# Improving a nanobody against an AcrR-family regulator, one design at a time

The target is a DNA-binding transcriptional regulator of the AcrR family; the sequence shown may be only one of its domains.

Target sequence: MKPNAEEYYNPSREYLSRLINALKEKRYSMTEISRRIGVSRGTIYNHLRDESDPRYRPHPYTLQFALEKLLGEDKSNI

Starting nanobody sequence: QVQLQESGGGLVQAGGSLRLSCAASGSVTSLNSAGWYRQAPGKQREFVAISILSYAQYAGSVKGRFTISRDNAKNTVYLQMNSLEPEDTAVYYCNVPLKGRSYWGQGTQVTVSA

Predicted complex (target, then binder):
Amino acid sequence: MKPNAEEYYNPSREYLSRLINALKEKRYSMTEISRRIGVSRGTIYNHLRDESDPRYRPHPYTLQFALEKLLGEDKSNI
Amino acid sequence: QVQLQESGGGLVQAGGSLRLSCAASGSVTSLNSAGWYRQAPGKQREFVAISILSYAQYAGSVKGRFTISRDNAKNTVYLQMNSLEPEDTAVYYCNVPLKGRSYWGQGTQVTVSA
Repeated sequence: MKPNAEEYYNPSREYLSRLINALKEKRYSMTEISRRIGVSRGTIYNHLRDESDPRYRPHPYTLQFALEKLLGEDKSNI
Repeated sequence: QVQLQESGGGLVQAGGSLRLSCAASGSVTSLNSAGWYRQAPGKQREFVAISILSYAQYAGSVKGRFTISRDNAKNTVYLQMNSLEPEDTAVYYCNVPLKGRSYWGQGTQVTVSA
């Protein structure tokens, strides 16, 4: 797949949460995700804060794209 | 500039099957993700299923009974619903997040009678 923020960027917390949960269902740990995409676990968790938290910030497209790329890899037979 | 059209709802007896469709049109090159949500009367809208690239994720209550799929040539997402139960009765909404926005269909009613 090709990156295209104008077409594909989805800043919603719910979408990021679905991406992370999809990777966990494919048996990625948060540590493995962090290592593979080069983003600290703390940074990922900050983008998963409750949207009412004043420290919440939507994730950047670069994080979204990295997670989507990782999800698209064939890790298992599901 | 993106329009979503759901179809395939209706009335069915418990244990039956339905297949929902959601076609995206307008300024759409392809879909990377699409999902289905539902809302029963008096309840909050709830997650049912999402297709992200080649991966599918389901709510626990529908896992094993529902299957999400996409036909990217037609920019269409489907929800195959098997072994339907009365508690599956709801308005089903297609959701397509594109271009930094979240697009929703008008909803299609699914009614499962005992």

Nothing here was tested at the bench: the structures and the effects on binding are all model predictions.

## The CDR1 edge beside Tyr8 and Tyr15

The first design carried one mutation, Asn32Val. Residues are counted along the chain shown, not by an antibody numbering scheme. Asn32 sits in the nanobody's CDR1, where it rested against the target's Tyr8. The mutation was predicted to do essentially nothing, so the parent sequence stayed as it was. Val32 kept the contact with Tyr8 and added one with the target's Met1, while the binder's Leu53 let go of Met1. That exchange may be why the two came out level.

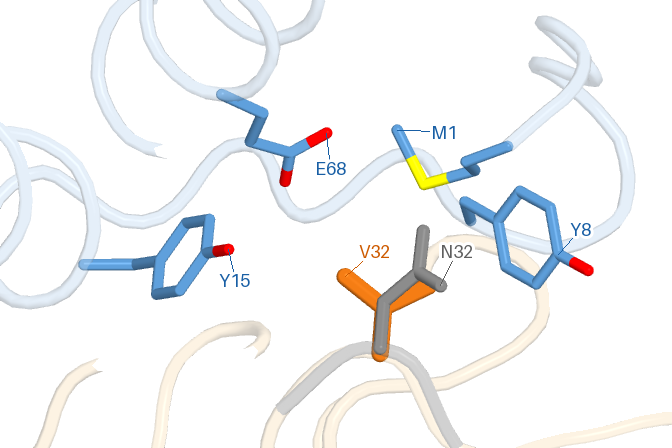
Asn32Val near the target's Met1, Tyr8, Tyr15 and Glu68, with the old side chain in gray, the new one in orange and target residues in blue. Dashes in these pictures mark polar contacts in a single prediction; the text goes by what most predictions agree on, which may be fewer bonds.

The next design combined Asn32Arg/Tyr55Gly/Gln57Leu/Leu98Phe. In the parent, Asn32 touched Tyr8. In CDR2, Tyr55 lay against Ala22, Lys26 and Leu71 and hydrogen-bonded to Glu25, while Gln57 hydrogen-bonded to Arg18 and touched Glu25. Leu98, in CDR3, only grazed Glu7 and Tyr8. The combination appeared neutral in the model's ranking, and it was not carried forward. The binder shifted on the target. Arg32 formed a salt bridge with Glu7 and Leu57 met Ala22 and Leu71, but Gly55 and Phe98 held no lasting contact. The new charge pair may have offset the loss of Tyr55's contacts.

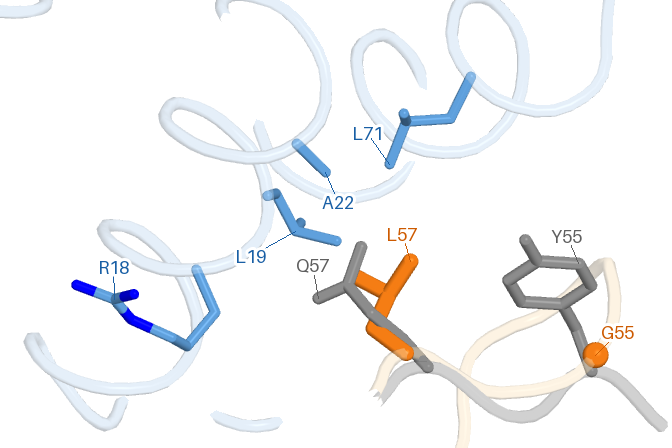
Gln57Leu and Tyr55Gly near Arg18, Leu19, Ala22 and Leu71, with the old binder laid onto the new pose.

Ser33Lys/Leu98Phe came next. Ser33, in CDR1, touched the target's Tyr15, and Leu98 again grazed Glu7 and Tyr8. Following Ser33Lys/Leu98Phe, the modelled complex was far less stable, and the parent was kept. The model could not place the new side chains dependably, so their contacts cannot be read. A long, charged lysine may not suit a spot that held a small serine, but the two mutations were not separated.

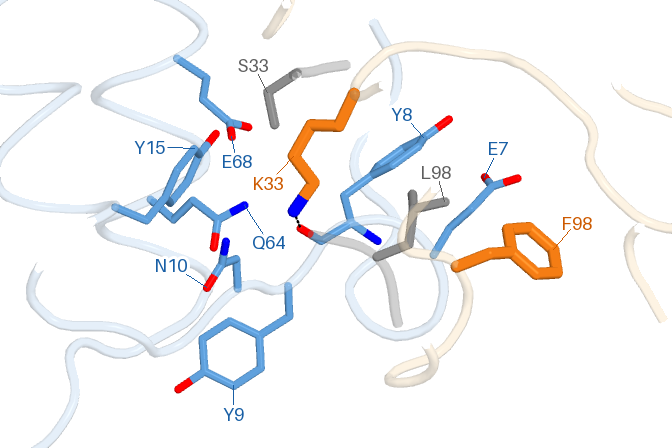
Ser33Lys and Leu98Phe near Glu7, Tyr8, Tyr9, Asn10, Tyr15, Gln64 and Glu68.

Ser30Tyr/Ser33Ala returned to the same loop. Ser30 had hydrogen-bonded to Tyr8, and Ser33 had touched Tyr15. Between this design and the parent sequence, the predicted binding advantage went to the variant, which became the new parent. Tyr30 made only slight contact with Tyr8, and Ala33 stayed against Tyr15. Elsewhere, the binder's Pro97 gained contact with Tyr15, and Ser102 gained a hydrogen bond to Asn10. These gains may have outweighed the lost hydrogen bond, though the share of each mutation is unknown.

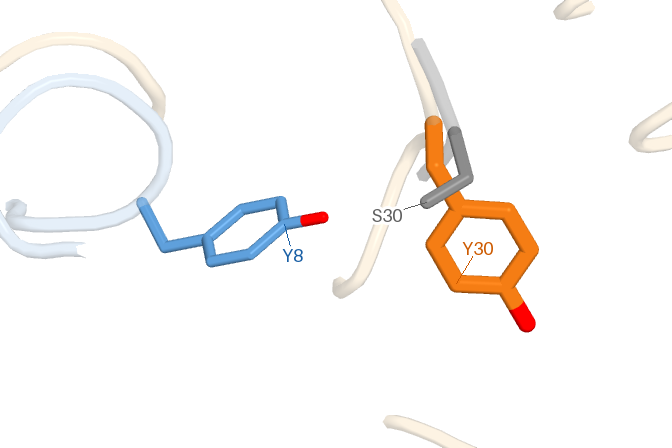
Ser30Tyr beside the target's Tyr8.

## CDR3 and the target's N-terminal stretch

The next design carried Asn32Ser/Tyr55His/Leu98Asp/Lys99Leu. Asn32 and Leu98 both touched Tyr8, and Tyr55 still held Ala22, Lys26, Leu71 and Glu25. Lys99, in CDR3, formed a salt bridge with Glu7 as well as a hydrogen bond between the two backbones. Together the four mutations seemed to hurt badly, by the model's prediction, and the parent was retained. No reliable placement emerged for the new residues. One likely factor is that leucine has no charge with which to replace the Lys99–Glu7 salt bridge, but three other changes came with it.

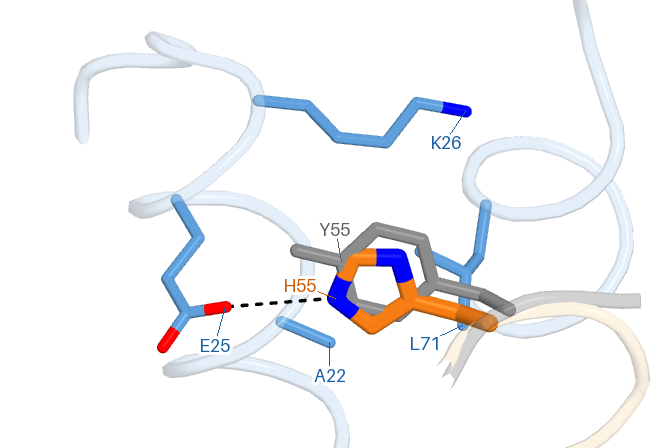
Tyr55His near Ala22, Glu25, Lys26 and Leu71.

Ile50Phe/Leu98Tyr/Lys99Gln/Gly100Tyr reworked CDR3 and one CDR2 position. Ile50 touched Tyr15 and Arg18, Leu98 touched Tyr8, Lys99 paired with Glu7, and Gly100 shared a backbone hydrogen bond with Tyr9. The set appeared to compromise predicted binding, so it was dropped. Phe50 kept Arg18 but lost Tyr15. Gln99 bonded through its backbone to Asn10 and Ser12, and Tyr100 moved against Pro11 and Pro58. Uncharged glutamine could not keep the salt bridge to Glu7, which may have contributed.

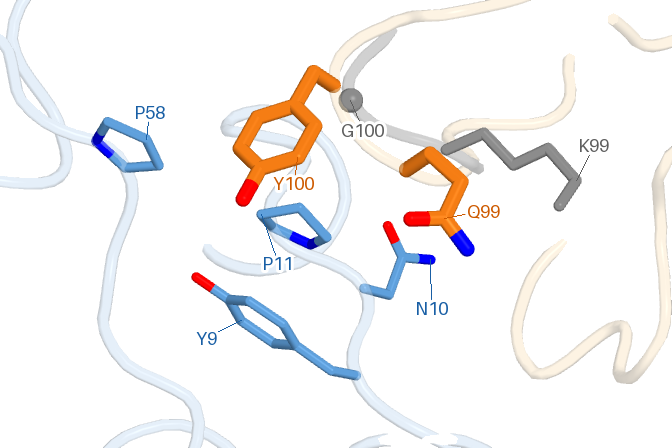
Lys99Gln and Gly100Tyr near Tyr9, Asn10, Pro11 and Pro58, with the old binder laid onto the new pose.

Leu98Pro was a single mutation at the CDR3 residue touching Tyr8. Following it, the complex was predicted to be less stable, and the parent sequence stood. Pro98 merely brushed Gln64. Farther away, Gln57 lost its hydrogen bond to Arg18 and its contacts with Asn21 and Glu25. Losing both the Tyr8 contact and those of Gln57 may explain the result.

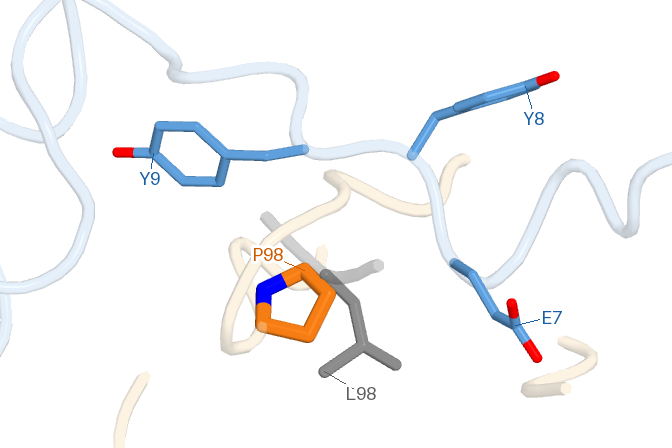
Leu98Pro near Glu7, Tyr8 and Tyr9.

## CDR1 and CDR2 across the helices

Val28Ile/Tyr30Asn changed two CDR1 positions. Val28 had no lasting contact with the target, and Tyr30 only skimmed Tyr8. Comparing variant with parent, the model gave the binding advantage to the variant, which was carried forward. Even so, Ile28 only brushed Glu7, and Asn30 made equally light contact with Glu7 and Tyr8. The contacts do not explain the gain, nor show which mutation mattered.

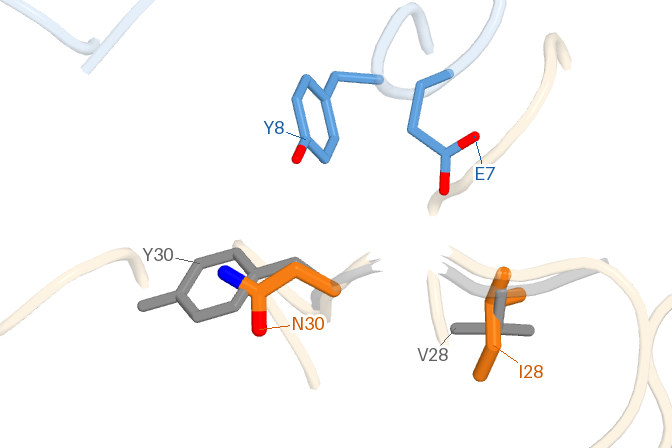
Tyr30Asn and Val28Ile near Glu7 and Tyr8.

Thr29Asn/Asn32Arg/Ile52Tyr/Tyr55Glu spanned both loops. Thr29 touched Glu7 and hydrogen-bonded to it through its own backbone, and Asn32 touched Tyr8. Ile52, in CDR2, nestled among Tyr15, Arg18, Leu19 and Leu71, while Tyr55 kept its helix contacts and its hydrogen bond to Glu25. The four mutations seemed to hurt binding severely, according to the prediction, and were left behind. Asn29 behaved like Thr29, and Arg32 reached Met1 and Lys2. Tyr52 lost Arg18's side chain but gained Ala22. Glu55 formed a salt bridge with Lys26 yet gave up the bond to Glu25, whose matching negative charge may have been unfavorable.

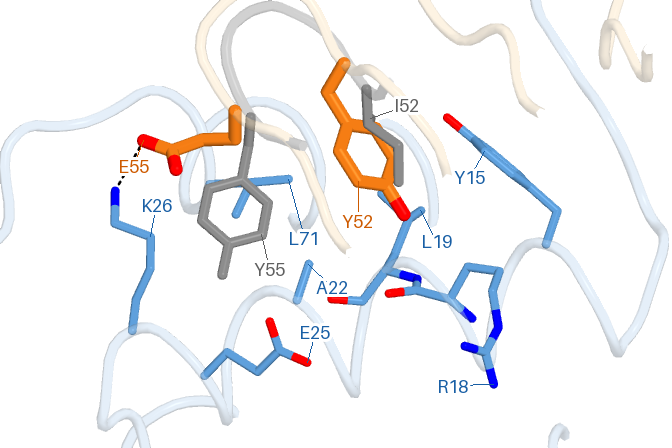
Ile52Tyr and Tyr55Glu near Tyr15, Arg18, Leu19, Ala22, Glu25, Lys26 and Leu71.

Asn30Tyr/Ala33Ser/Gln57Met/Pro97Leu restored tyrosine at 30 and serine at 33 while changing two other positions. Asn30 had skimmed Glu7 and Tyr8, and Ala33 had touched Tyr15. Gln57 had hydrogen-bonded to Arg18 and touched Asn21 and Glu25; Pro97 had met Asn10 and Tyr15. The combination appeared to boost predicted binding and became the new parent. The pose shifted. Tyr30 now lay firmly against Tyr8, Ser33 hydrogen-bonded to Arg18, Met57 added Ala22, and Leu97 reached Glu14, Tyr15 and Arg18. Asn32 gained hydrogen bonds to Asn10 and to Tyr8's backbone. Leucine's larger nonpolar side chain may have helped at 97, but no mutation can be credited alone.

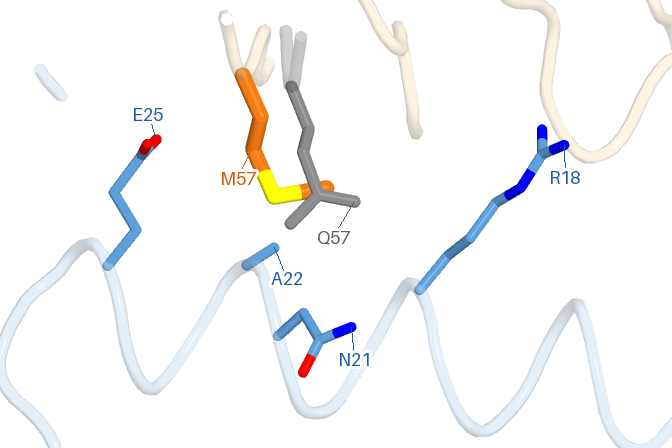
Gln57Met near Arg18, Asn21, Ala22 and Glu25.

## Asn32 and the neighboring CDR3 tip

Tyr30Thr/Asn32Ser tested this rearranged CDR1. Tyr30 touched Tyr8, while Asn32 touched Asn10 and Tyr15 and held its two hydrogen bonds. Following the double mutation, the complex was predicted to be far less stable, so the parent was kept. Thr30 only skimmed Glu7, and Ser32 kept the bond to Asn10 but lost the one to Tyr8's backbone. A new salt bridge between the binder's Lys63 and Glu25 did not make up the difference. Losing tyrosine's aromatic surface beside Tyr8 may have been costly.

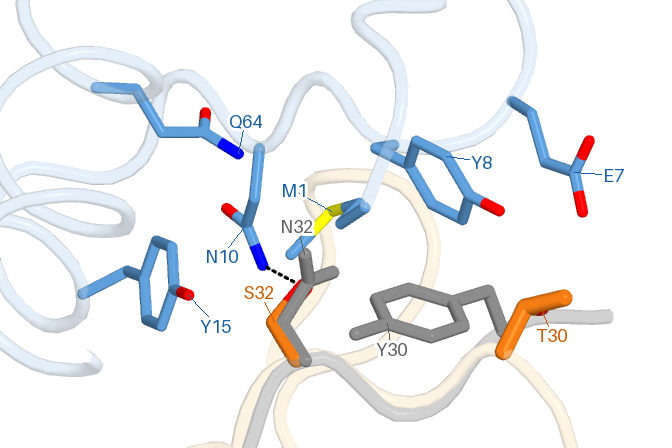
Asn32Ser and Tyr30Thr near Met1, Glu7, Tyr8, Asn10, Tyr15 and Gln64.

Asn32His/Leu98Trp followed. Asn32 had the contacts just described, and Leu98 now only brushed Asn10. Set against the parent sequence, this design was predicted to be at a disadvantage, and it was not adopted. His32 kept its hydrogen bond to Tyr8's backbone and touched Tyr8's side chain, but lost the bond to Asn10. Trp98 touched Asn10 no more than leucine had. The missing Asn10 bond is a plausible cause, though the mutations were not separated.

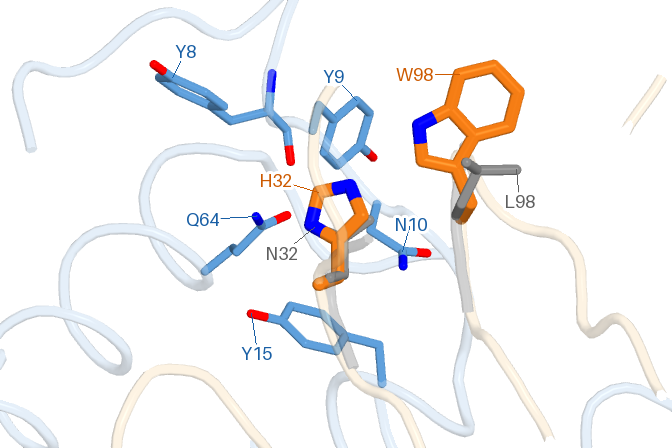
Asn32His and Leu98Trp near Tyr8, Tyr9, Asn10, Tyr15 and Gln64.

Leu98Gln changed that CDR3 position alone, again starting from a leucine that only brushed Asn10. The mutation was predicted to help, and it was carried forward. Gln98 touched Asn10 just as lightly. The Lys63–Glu25 salt bridge appeared again, but it had also appeared in the much weaker Tyr30Thr/Asn32Ser design, so it cannot be a sufficient explanation. A polar side chain may simply suit this lightly buried spot better.

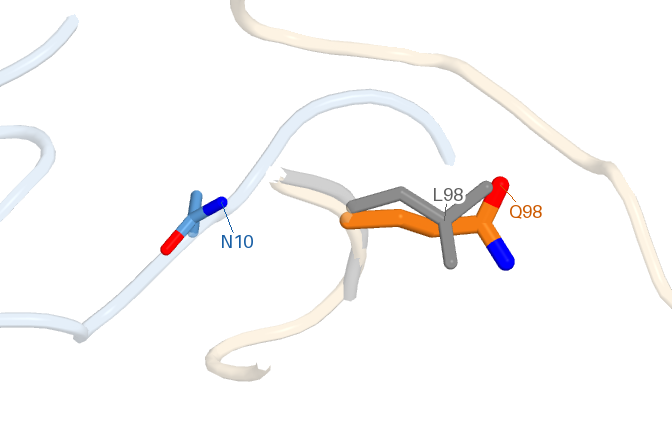
Leu98Gln beside the target's Asn10.

## The CDR2 core and Arg18

Ile52Phe/Gln98His/Lys99Leu/Gly100Leu joined the CDR2 core to CDR3. Ile52 touched Tyr15, Arg18 and Leu19, and Gln98 brushed Asn10. Lys99 now hydrogen-bonded to Glu6's backbone, and Gly100's own backbone bonded to Asn10. The combination appeared to compromise predicted binding heavily, and the parent remained. The new residues could not be placed with confidence. Leucine's side chain cannot form the hydrogen bond that Lys99 made, which may be part of the problem.

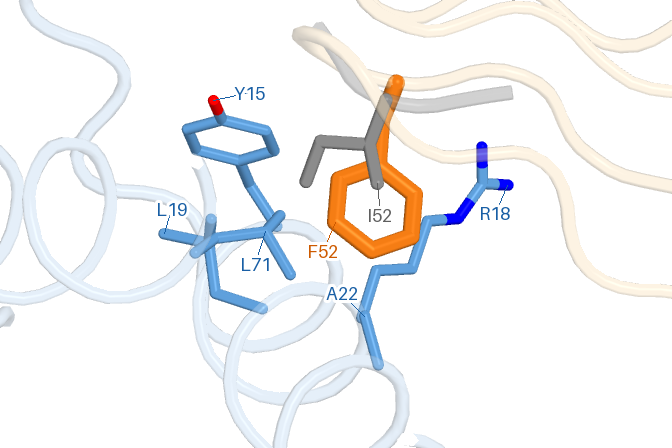
Ile52Phe near Tyr15, Arg18, Leu19, Ala22 and Leu71, with the variant laid onto the parent's pose.

Gly35Ser/Ile50Leu altered two residues facing Arg18: Gly35 skimmed it, and Ile50 lay against it. Following these mutations, the modelled complex was less stable, and the parent was retained. Both new residues kept their contact with Arg18. Around them, however, Tyr37 lost its hydrogen bond to Arg18, Tyr55 lost its bond to Glu25, and Met57 lost Asn21. Those indirect losses may account for the drop.

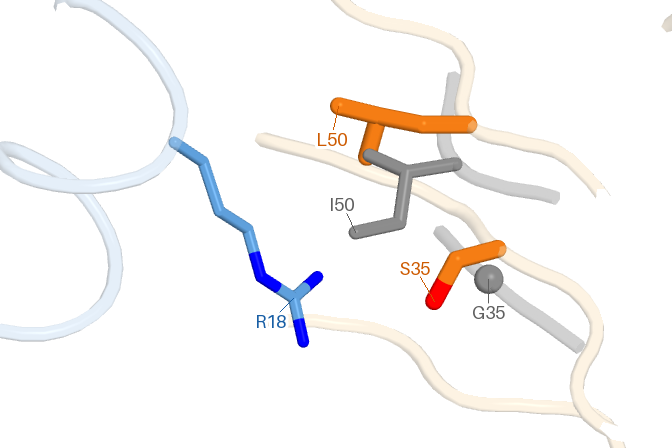
Ile50Leu and Gly35Ser near Arg18.

Ile52Met/Tyr58Asn revisited CDR2. Ile52 still touched Tyr15, Arg18 and Leu19, and Tyr58 brushed Glu25. Weighed against the parent sequence, the variant was at a large predicted disadvantage and was set aside. Met52 kept all three contacts, while Asn58 kept none. Tyr55 lost both its hydrogen bond and its side-chain contact with Glu25. Weaker engagement of Glu25 may therefore matter more here than the contacts of residue 52 itself.

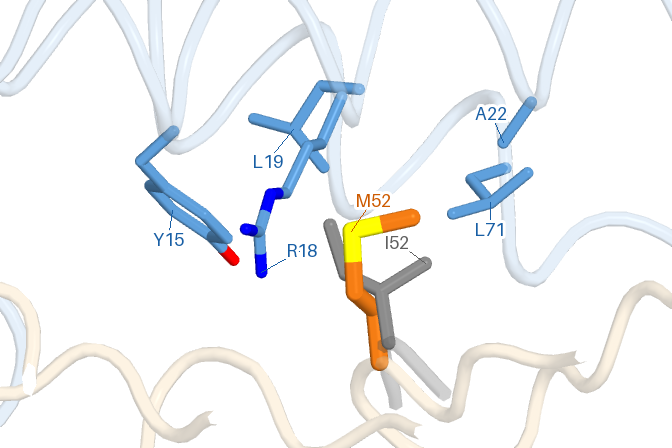
Ile52Met near Tyr15, Arg18, Leu19, Ala22 and Leu71.

## Tyr30, Leu97 and their surroundings

Tyr30Phe/Leu53Glu/Leu97Phe/Gly100Thr touched all three loops. Tyr30 lay against Met1 and Tyr8, Leu53 against Glu68, and Leu97 against Glu14, Tyr15 and Arg18; Gly100's backbone bonded to Asn10. The design seemed to hurt binding greatly, as the model predicted it, and the parent was kept. The pose moved. Phe30 lost lasting contact, Glu53 gained a salt bridge with Lys69, Phe97 turned to Pro11 and Tyr15, and Thr100 met Tyr61. Asn32 lost both hydrogen bonds, a likely contributor.

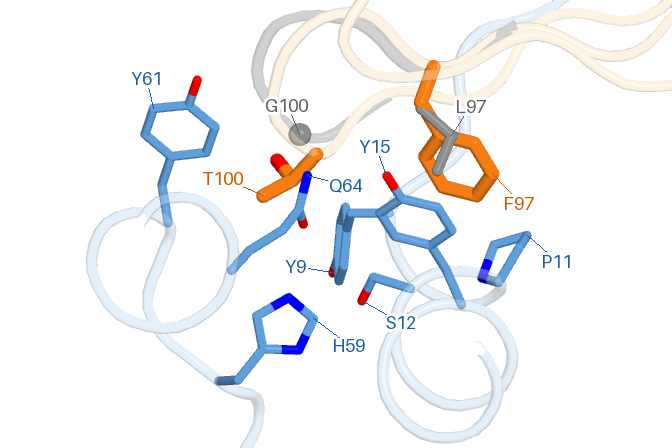
Leu97Phe and Gly100Thr near Tyr9, Pro11, Ser12, Tyr15, His59, Tyr61 and Gln64, with the old binder laid onto the new pose.

Ile52Leu/Leu53Gly/Asn95Asp/Leu97Arg came next. Ile52, Leu53 and Leu97 had the contacts already described, and Asn95, in CDR3, hydrogen-bonded to Arg18. This set appeared to compromise predicted binding severely and was rejected. Its new contacts could not be resolved. Arg97 would put a positive charge where leucine had touched Arg18, a possible source of repulsion, but four changes came at once.

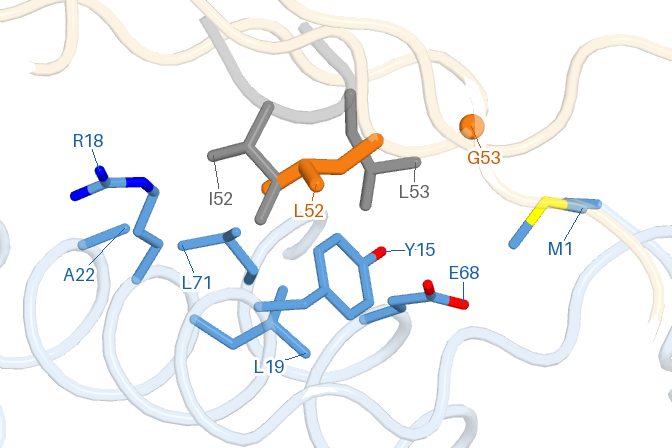
Ile52Leu and Leu53Gly near Met1, Tyr15, Arg18, Leu19, Ala22, Glu68 and Leu71.

Tyr30Ser changed only the CDR1 residue resting against Met1 and Tyr8. Following it, the complex was predicted to be less stable, and the parent sequence stood. Ser30 had no lasting contact, and Asn32 lost its hydrogen bonds to Asn10 and Tyr8's backbone. Leu97's backbone gained a bond to Asn10. Serine's small side chain probably could not replace tyrosine's broad aromatic contact.

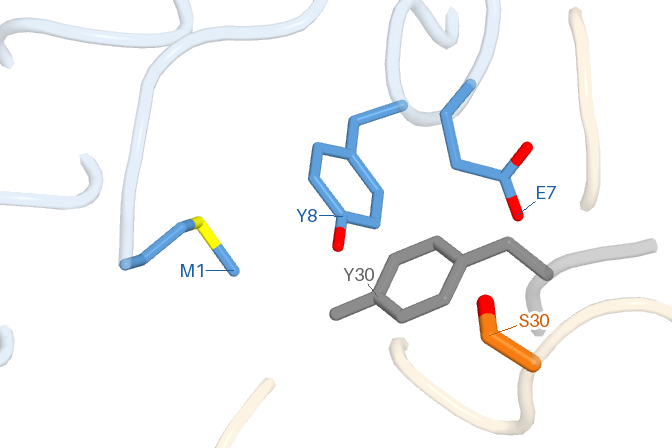
Tyr30Ser near Met1, Glu7 and Tyr8.

## The best design and what this target wants

The best design was the one completed by Leu98Gln. It differs from the start by Val28Ile, Ser30Tyr, Gln57Met, Pro97Leu and Leu98Gln, and was predicted to bind far better.

Final nanobody sequence: QVQLQESGGGLVQAGGSLRLSCAASGSITYLNSAGWYRQAPGKQREFVAISILSYAMYAGSVKGRFTISRDNAKNTVYLQMNSLEPEDTAVYYCNVLQKGRSYWGQGTQVTVSA

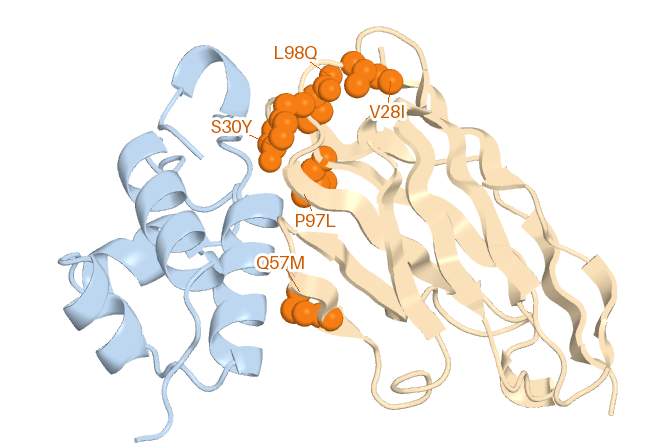
The whole final complex, with the target in pale blue, the binder in pale orange and side chains that differ from the start as orange spheres.

In CDR1, the predictions favor an aromatic tyrosine at 30, against Met1 and Tyr8. Serine alone was worse in the final setting, although asparagine was accepted earlier, in a different pose. Asparagine suits 32, where it can hydrogen-bond to Asn10 and Tyr8's backbone. Position 33 favors something small, serine or alanine, over lysine.

In CDR2, isoleucine is the safest choice at 50 and 52, facing Tyr15, Arg18 and Leu19; every replacement sat in a weaker design, though never alone. Tyrosine at 55 serves Glu25 and the nonpolar patch of Ala22 and Leu71, and methionine at 57 fits nearby.

In CDR3, the predictions favor leucine at 97, polar glutamine at 98 rather than proline, lysine at 99 near Glu6 and Glu7, and glycine at 100. The evidence for 97, 99 and 100 comes only from combined mutations. The main things to avoid are extra positive charge beside Arg18, negative charge beside Glu25, and changes that cost Asn32 or Tyr55 their hydrogen bonds.